Client: The target is tryptophan synthase from Triticum turgidum subsp. durum.

Target sequence: MLTEVIPELSCPIVLFTYYNPILKNGVRNFMAKIKQAGVHGLVVPDLPLEETTLLRSEATMHNIELVLK

Starting binder: QSARERRRALIEKAYEEFEEKGYDEDIFVFQPLDSRRPVILIRIDKDADDLSEEFIKRLVREGRALLRRLVESGEPEFEAPQ

Folding the sequences together gives this model.
């Protein structure tokens, strides 16, 4: 009956942030924090190549989709 | 699986659209053309030092409230302003 309205609770939430704030928070602590807040995806445009493996591993452990471009 | 790949593709499109348009807002809702679900994008400032769980939860709540308002108002699209 009211099902034709797109439920806002099911829509993906994407966080766009730079790397330094993540580092200051601690990568694992940050991932746990955003997962608890209901974040589904993460974009970090200035992520250094050397940090990609660690960040992706932590994101995957928390079921967060890390987009690398 | 397919659901995970679909979510990743949706997030990639959201990032491409956000980057192309250069929005100034901290919270944005848009509907990718090939998706039935809108995406809530939350931008954290480059200089942000306070990423408390409470702060992030508040932004998420505000983003969902914005989406709800747009849907309830009958706005025809969830695209970013030009």
């Amino acid at each position: 009956m009211l099902t034709e309205v797109i439920p806002e609770l099911s829509c993906p939430i994407v966080l766009f942030t730079y790397y330094n704030p993540i580092l200051k928070n601690g990568v694992r602590n940050f991932m746990a924090k955003i997962k608890q807040a209901g974040v589904h995806g993460l974009v970090v445009p200035d992520l250094p190549l050397e940090e990609t493996t660690l960040l992706r591993s932590e994101a995957t452990m928390h079921n967060i989709e890390l987009v690398l471009k | 699986q397919s659901a995970r790949e679909r979510r990743r593709a949706l997030i990639e499109k959201a990032y491409e659209e956000f980057e192309e348009k250069g929005y100034d807002e901290d919270i944005f809702v848009f509907q990718p053309l090939d998706s039935r679900r809108p995406v809530i994008l939350i931008r954290i400032d480059k200089d942000a030092d306070d990423l408390s769980e409470e702060f992030i939860k508040r932004l998420v709540r505000e983003g969902r409230a914005l989406l709800r308002r747009l849907v309830e108002s009958g706005e025809p699209e969830f695209e970013a302003p030009q």

Consultant: All structures and binding effects here are computed predictions, not experimental results.

Client: The first trial puts p.Glu12Arg and p.Tyr15Trp into the binder's first helix. Glu12 touches target Val67 and Lys69, and Tyr15 touches target Phe16, Val43 and Lys69. What happens?

Consultant: The pair scores about level with the start, which remains the baseline, the design to build on. Arg12 keeps target Val67 and hydrogen-bonds to the backbone of target Leu68. Trp15 trades target Lys69 for Pro45 but keeps the other partners, so another aromatic ring seems acceptable here.

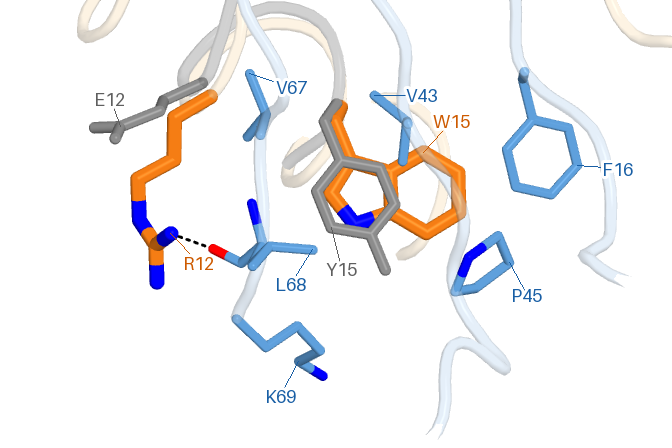
Binder mutations p.Tyr15Trp and p.Glu12Arg, old side chains gray and new ones orange, with target Phe16, Val43, Pro45, Val67, Leu68 and Lys69 in blue. Here and below, any dashes link polar atoms that lie close in one sampled model; the discussion ignores those that don't recur across predictions.

Client: What about p.Ile11Phe with p.Lys57Arg? Ile11 lies against target Val14, Glu65 and Val67, while Lys57, in the second helix, meets target Gln36 and Ala37.

Consultant: This is a predicted gain, and both mutations enter the baseline. Phe11 keeps the old partners and adds target Pro12, His40 and Gly41, while Arg57 retains only target Ala37. Binder Arg7 gains a salt bridge to target Glu65 and a hydrogen bond to the backbone of target Asn63. The larger ring plausibly fills the surface better, though neither mutation is tested alone.

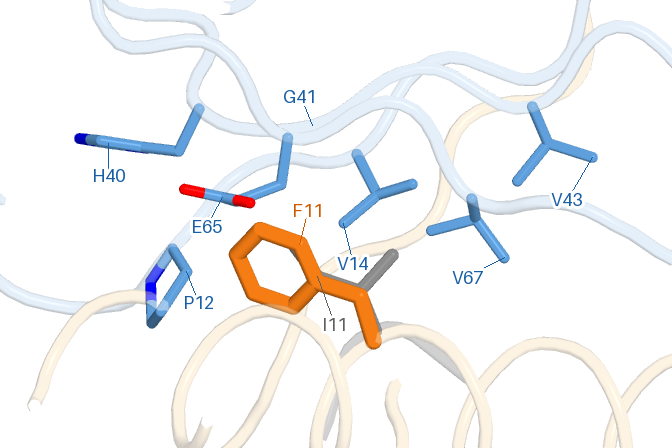
Mutation p.Ile11Phe among target Pro12, Val14, His40, Gly41, Glu65 and Val67.

Client: How do p.Val39Leu and p.Val60Ala fare? Val39, on the binder's interface strand, touches target Val14, and Val60, in the second helix, touches target Ile13.

Consultant: They score below the baseline and are dropped. Leu39 shifts to target Pro12, and Ala60 only grazes target Ile13 and Ala37. Binder Arg7 also loses its hydrogen bonds to target Asn63. Looser hydrophobic packing may outweigh the new salt bridges from binder Glu12 and Glu16 to target Lys69.

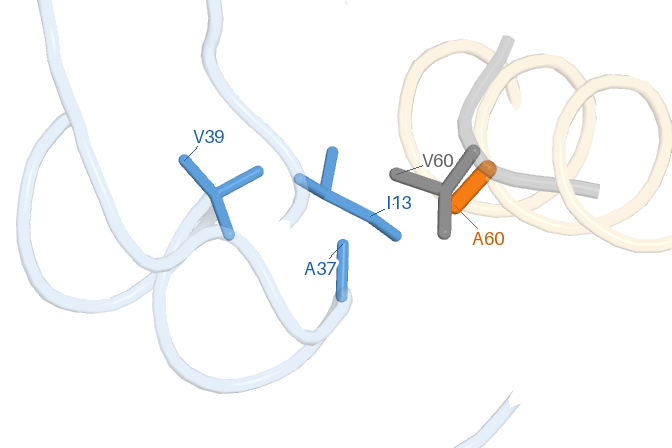
Mutation p.Val60Ala with target Ile13, Ala37 and Val39.

Client: And p.Tyr15Arg with p.Ile40Arg? Tyr15 contacts target Phe16, Val43 and Lys69. Strand residue Ile40 rests on target Ile13 and pairs its backbone with target Pro12 and Val14.

Consultant: The predicted loss is large, so the baseline stands. The binder cannot be placed reliably, leaving no new contacts to interpret. A likely difficulty is burying charged side chains against largely nonpolar surfaces, but either mutation could be responsible.

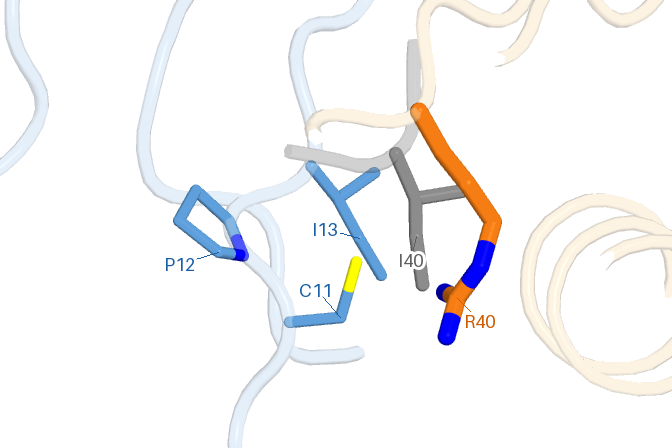
Mutation p.Ile40Arg with target Cys11, Pro12 and Ile13.

Client: What of p.Ile42Tyr with p.Arg64Ile? Strand residue Ile42 touches target Leu15 and pairs with target Val14 and Phe16. Arg64, in the second helix, hydrogen-bonds to the target backbone at Glu8, Leu9 and Cys11 and leans on target Ile13.

Consultant: This trial scores far below the baseline and is discarded. Tyr42 preserves the backbone pairing but moves from target Leu15 to Ile13, and Ile64 makes no lasting contact. Isoleucine's side chain cannot replace arginine's hydrogen bonds, and tyrosine may be too bulky, so both could contribute.

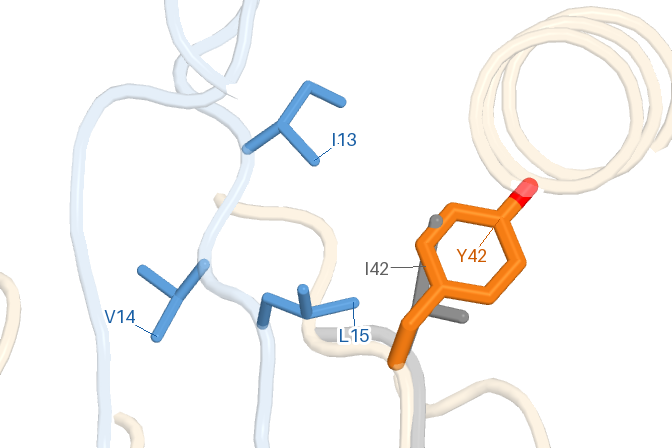
Mutation p.Ile42Tyr with target Ile13, Val14 and Leu15.

Client: What happens with p.Arg37His and p.Arg64Ser? Loop residue Arg37 hydrogen-bonds to target Ser10, and Arg64 holds the target backbone as before.

Consultant: A predicted loss follows, and neither is kept. Neither new residue engages the target steadily, and binder Arg7 releases target Asn63. Serine is probably too short to do Arg64's job, although the loop mutation may share the cost.

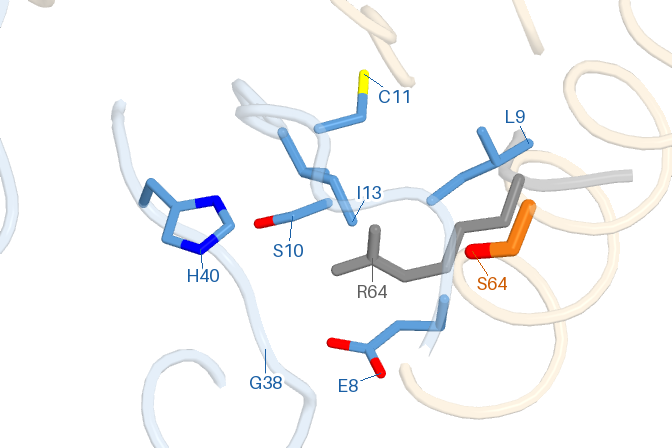
Mutation p.Arg64Ser with target Glu8, Leu9, Ser10, Cys11 and Ile13.

Client: How about p.Ile44Val alone? This strand residue touches target Leu15 and Thr17 and pairs with the backbone of target Phe16.

Consultant: The prediction is essentially unchanged, and the baseline keeps Ile44. Val44 makes the same contacts, suggesting that a smaller beta-branched side chain, also well suited to strands, is enough.

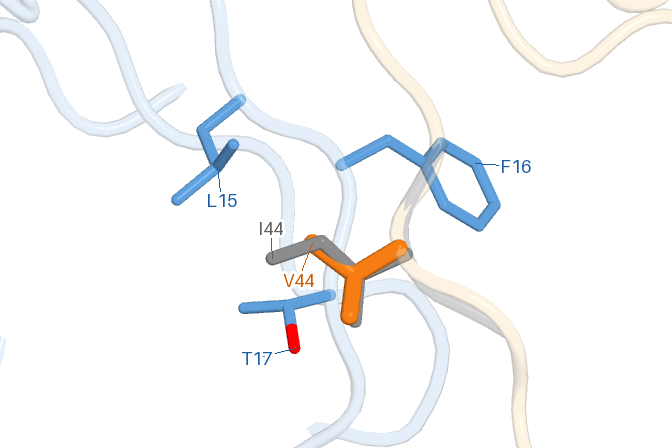
Mutation p.Ile44Val with target Leu15, Phe16 and Thr17.

Client: And p.Leu66Met? Leu66 sits in the second helix without any consistent target contact.

Consultant: It scores above the baseline and is carried forward. Met66 has no regular target partner either, but binder Tyr23 now touches target Phe16, and binder Arg37 touches target Cys11. Flexible methionine might adjust the binder's own packing, though the contacts offer no direct explanation.

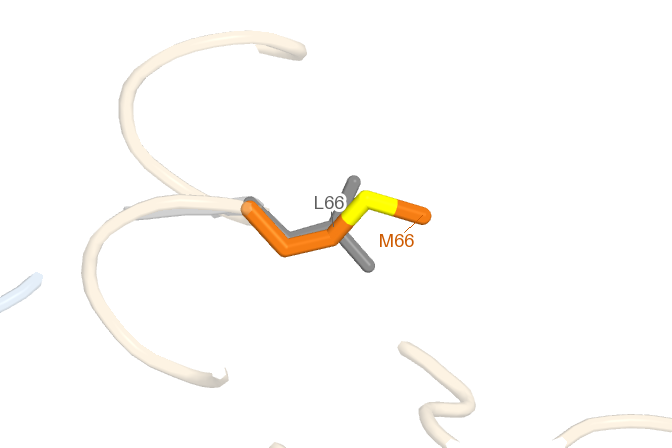
Mutation p.Leu66Met, with no target residue near enough to draw.

Client: What do p.Leu41Phe and p.Ile42Val do to the strand? The Leu41 side chain meets target Val14, and that of Ile42 meets target Leu15.

Consultant: They bring a predicted loss and are left out. Phe41 adds target Val43, while Val42 keeps its backbone bonds but no longer reaches target Leu15. Tyr42 also loses that contact, so isoleucine may fit particularly well, though both variants come with a second mutation.

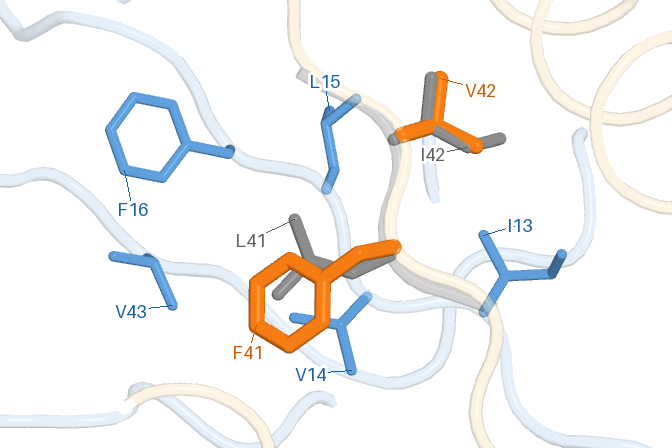
Mutations p.Ile42Val and p.Leu41Phe with target Ile13, Val14, Leu15, Phe16 and Val43.

Client: What about p.Asp24Glu and p.Leu33Glu, at loop positions with no stable hold on the target?

Consultant: The result scores below the baseline, which stays. Neither glutamate finds a target partner, and binder Arg7 loses its packing against target Glu65. The contacts explain little here; the cost might lie in the binder's own fold.

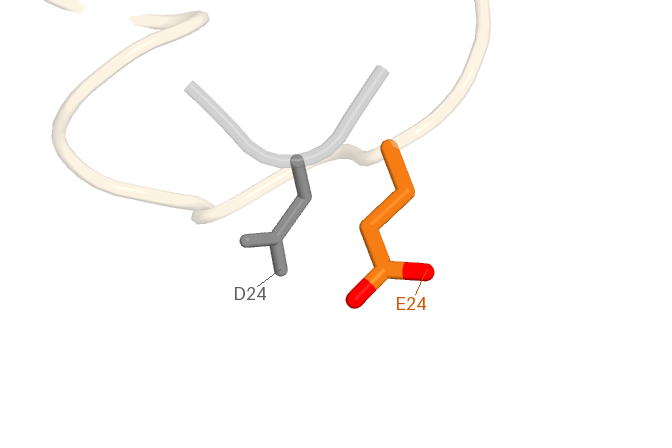
Mutation p.Asp24Glu, with no target residue within drawing range.

Client: And p.Tyr23Gly with p.Arg37Pro? Both are in loops, Tyr23 against target Phe16 and Arg37 against target Ser10 and Cys11.

Consultant: Together they give a predicted gain and join the baseline. Gly23 gives up its contact, Pro37 retains target Cys11, and binder Ile40 now reaches that cysteine too. Glycine permits unusual backbone angles and proline restricts them, so better loop geometry is a possible reason, with the credit unassigned.

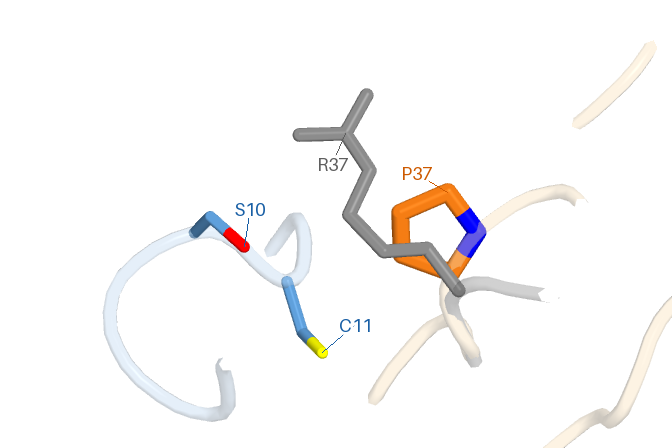
Mutation p.Arg37Pro with target Ser10 and Cys11.

Client: How do p.Phe11His and p.Arg57Ser compare? Phe11 covers target Pro12, Val14, His40, Gly41 and Glu65, and Arg57 touches target Ala37.

Consultant: They score far below the baseline and are not adopted. His11 holds only target Val14, Ser57 just brushes target Ala37, and binder Arg7 loses its bonds to target Asn63. A smaller, more polar ring probably suits this patch poorly, but position 57 again changes alongside it.

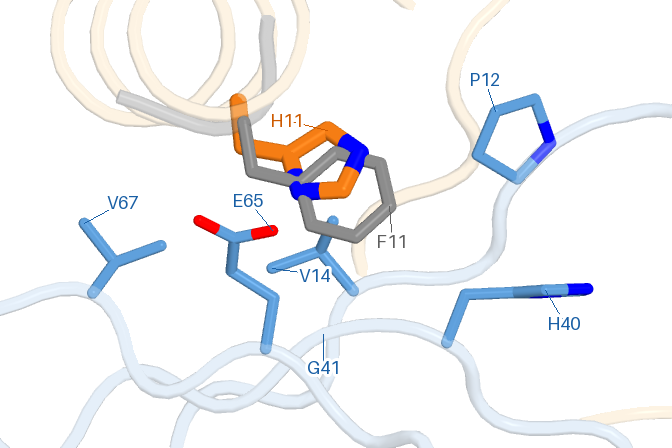
Mutation p.Phe11His with target Pro12, Val14, His40, Gly41, Glu65 and Val67.

Client: What about p.Arg43Ala, where the strand lies against target Phe16?

Consultant: There is no clear gain or loss, so Arg43 stays. Ala43 still touches target Phe16, and although some packing elsewhere disappears, the long charged side chain appears dispensable.

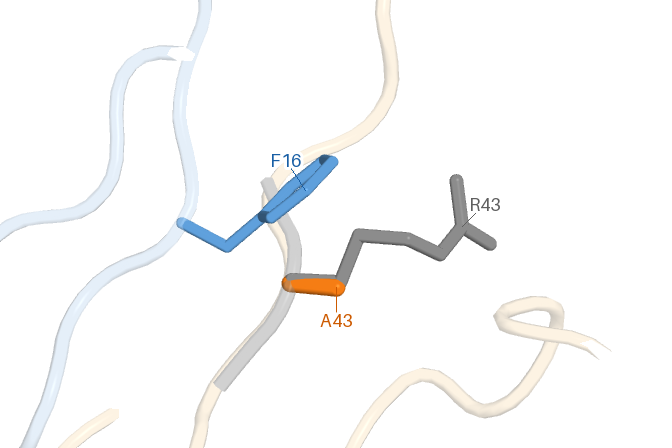
Mutation p.Arg43Ala with target Phe16.

Client: And p.Lys46Glu, at a loop residue touching target Tyr18?

Consultant: It scores about even with the baseline and is not retained. Glu46 touches the same tyrosine, which suggests that the sign of the charge matters little here.

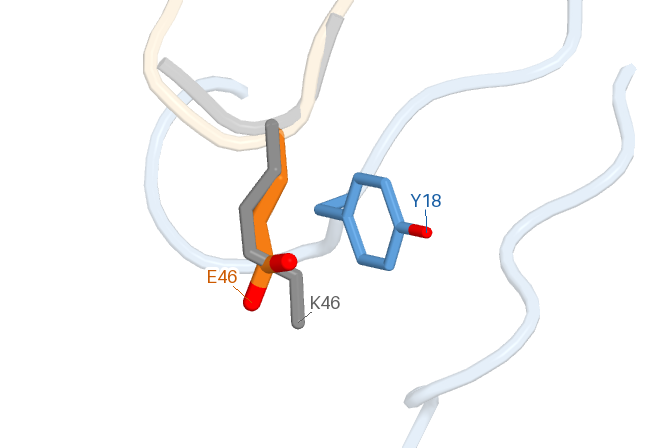
Mutation p.Lys46Glu with target Tyr18.

Client: What does p.Ile40Val do? Besides its backbone pairing, Ile40 now contacts target Cys11 and Ile13.

Consultant: The prediction hardly moves, and Ile40 remains. Val40 loses target Cys11 but preserves the pairing and the contact with target Ile13. A branched hydrophobic side chain of either size seems to serve.

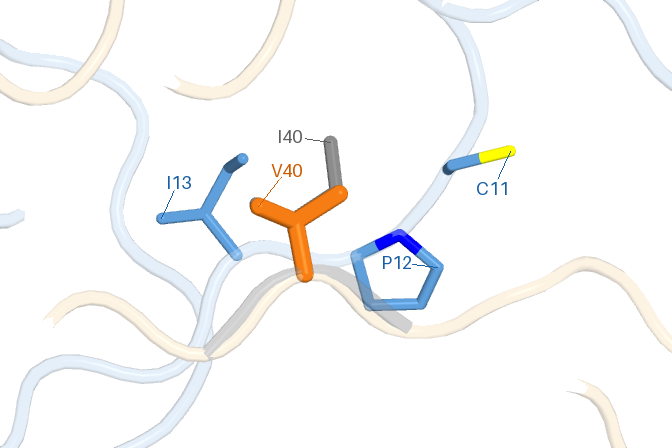
Mutation p.Ile40Val with target Cys11, Pro12 and Ile13.

Client: How about p.Lys46Gln with p.Arg68Gln? Lys46 meets target Tyr18, and Arg68, in the second helix, forms a salt bridge with target Glu8.

Consultant: The pair roughly ties with the baseline, which is kept. Gln46 stays against target Tyr18, while Gln68 disengages. That salt bridge apparently adds little, as is common when water competes for the charges.

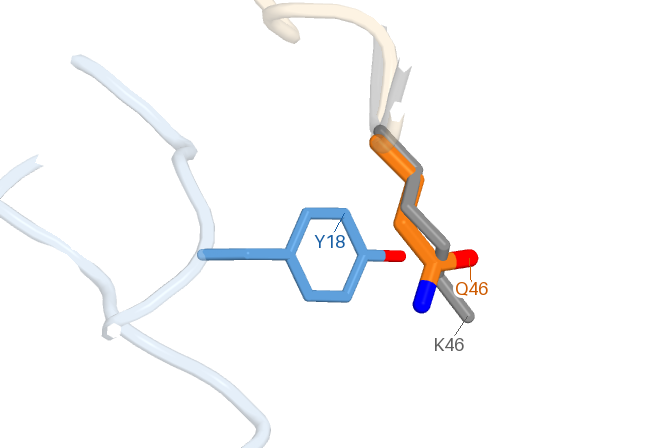
Mutation p.Lys46Gln with target Tyr18.

Client: And p.Tyr15Glu with p.Arg64Gln? Tyr15 now touches target Phe16, Val43 and Val67, while Arg64 bonds to the target backbone at Glu8 and Cys11.

Consultant: That is a predicted loss, and both are set aside. Glu15 keeps only target Val43, and Gln64 skims target Glu8 and Ile13 without the hydrogen bonds. Lost aromatic packing, lost backbone bonding or both could account for it.

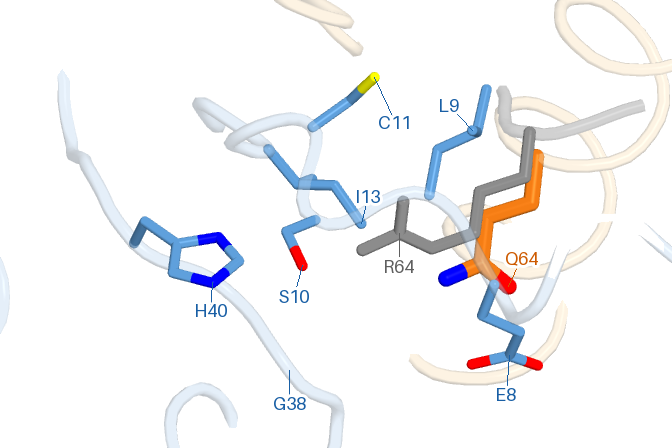
Mutation p.Arg64Gln with target Glu8, Leu9, Ser10, Cys11 and Ile13.

Client: What happens with p.Glu53Leu? Glu53, in the second helix, rests against target Lys33.

Consultant: It scores much like the baseline, so Glu53 stays. Leu53 keeps target Lys33 and adds target Gln36 and Ala37, perhaps too superficially to matter.

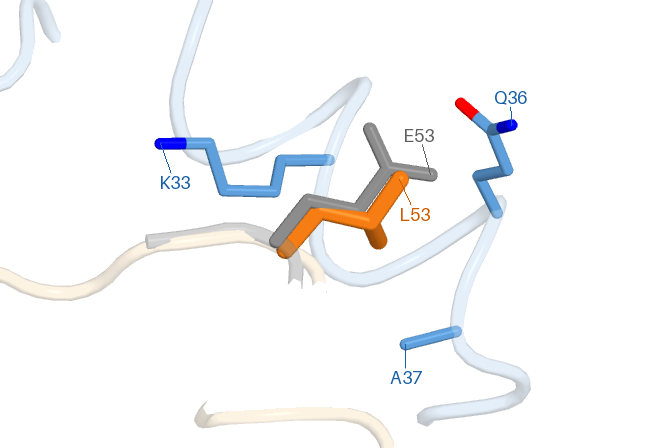
Mutation p.Glu53Leu with target Lys33, Gln36 and Ala37.

Client: Which design is best overall?

Consultant: The one carrying p.Ile11Phe, p.Tyr23Gly, p.Arg37Pro, p.Lys57Arg and p.Leu66Met. It scores far above the start, and its interface is predicted with confidence.

Final binder: QSARERRRALFEKAYEEFEEKGGDEDIFVFQPLDSRPPVILIRIDKDADDLSEEFIRRLVREGRAMLRRLVESGEPEFEAPQ

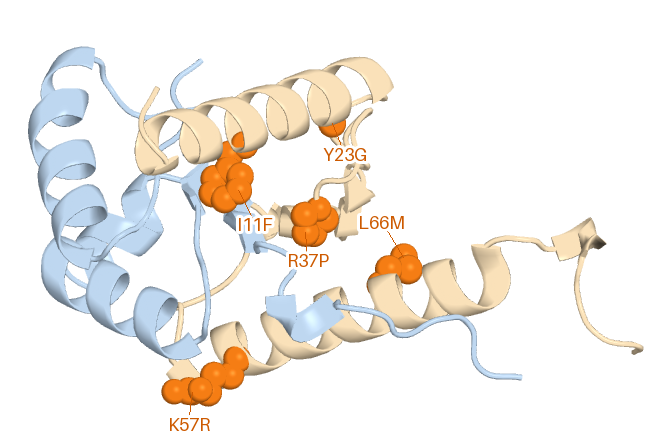
The whole final complex, with the target pale blue, the binder pale orange and side chains that differ from the start as orange spheres.

Client: What does this target want from a binder?

Consultant: The predictions favor a strand whose positions 40, 42 and 44 pair with the target backbone at Pro12, Val14 and Phe16, laying branched hydrophobic side chains over target Ile13 and Leu15. Isoleucine or valine serves at 40 and 44, while 42 appears to prefer isoleucine.

In the binder's first helix, they favor phenylalanine at 11 and an aromatic ring at 15, with Arg7 reaching target Asn63 and Glu65. In the second, they favor Val60 against target Ile13 and Arg64 bonding to the target backbone. Binder Met66 and the Gly23 and Pro37 pair also help, possibly indirectly, whereas positions 43, 46, 53 and 68 tolerate the substitutions tried.

The predictions argue against charge at binder positions 15 and 40, histidine at 11, shrinking Val60, replacing Arg64, and glutamates at 24 and 33 together. These warnings all come from paired mutations, so the blame on any single position remains an inference.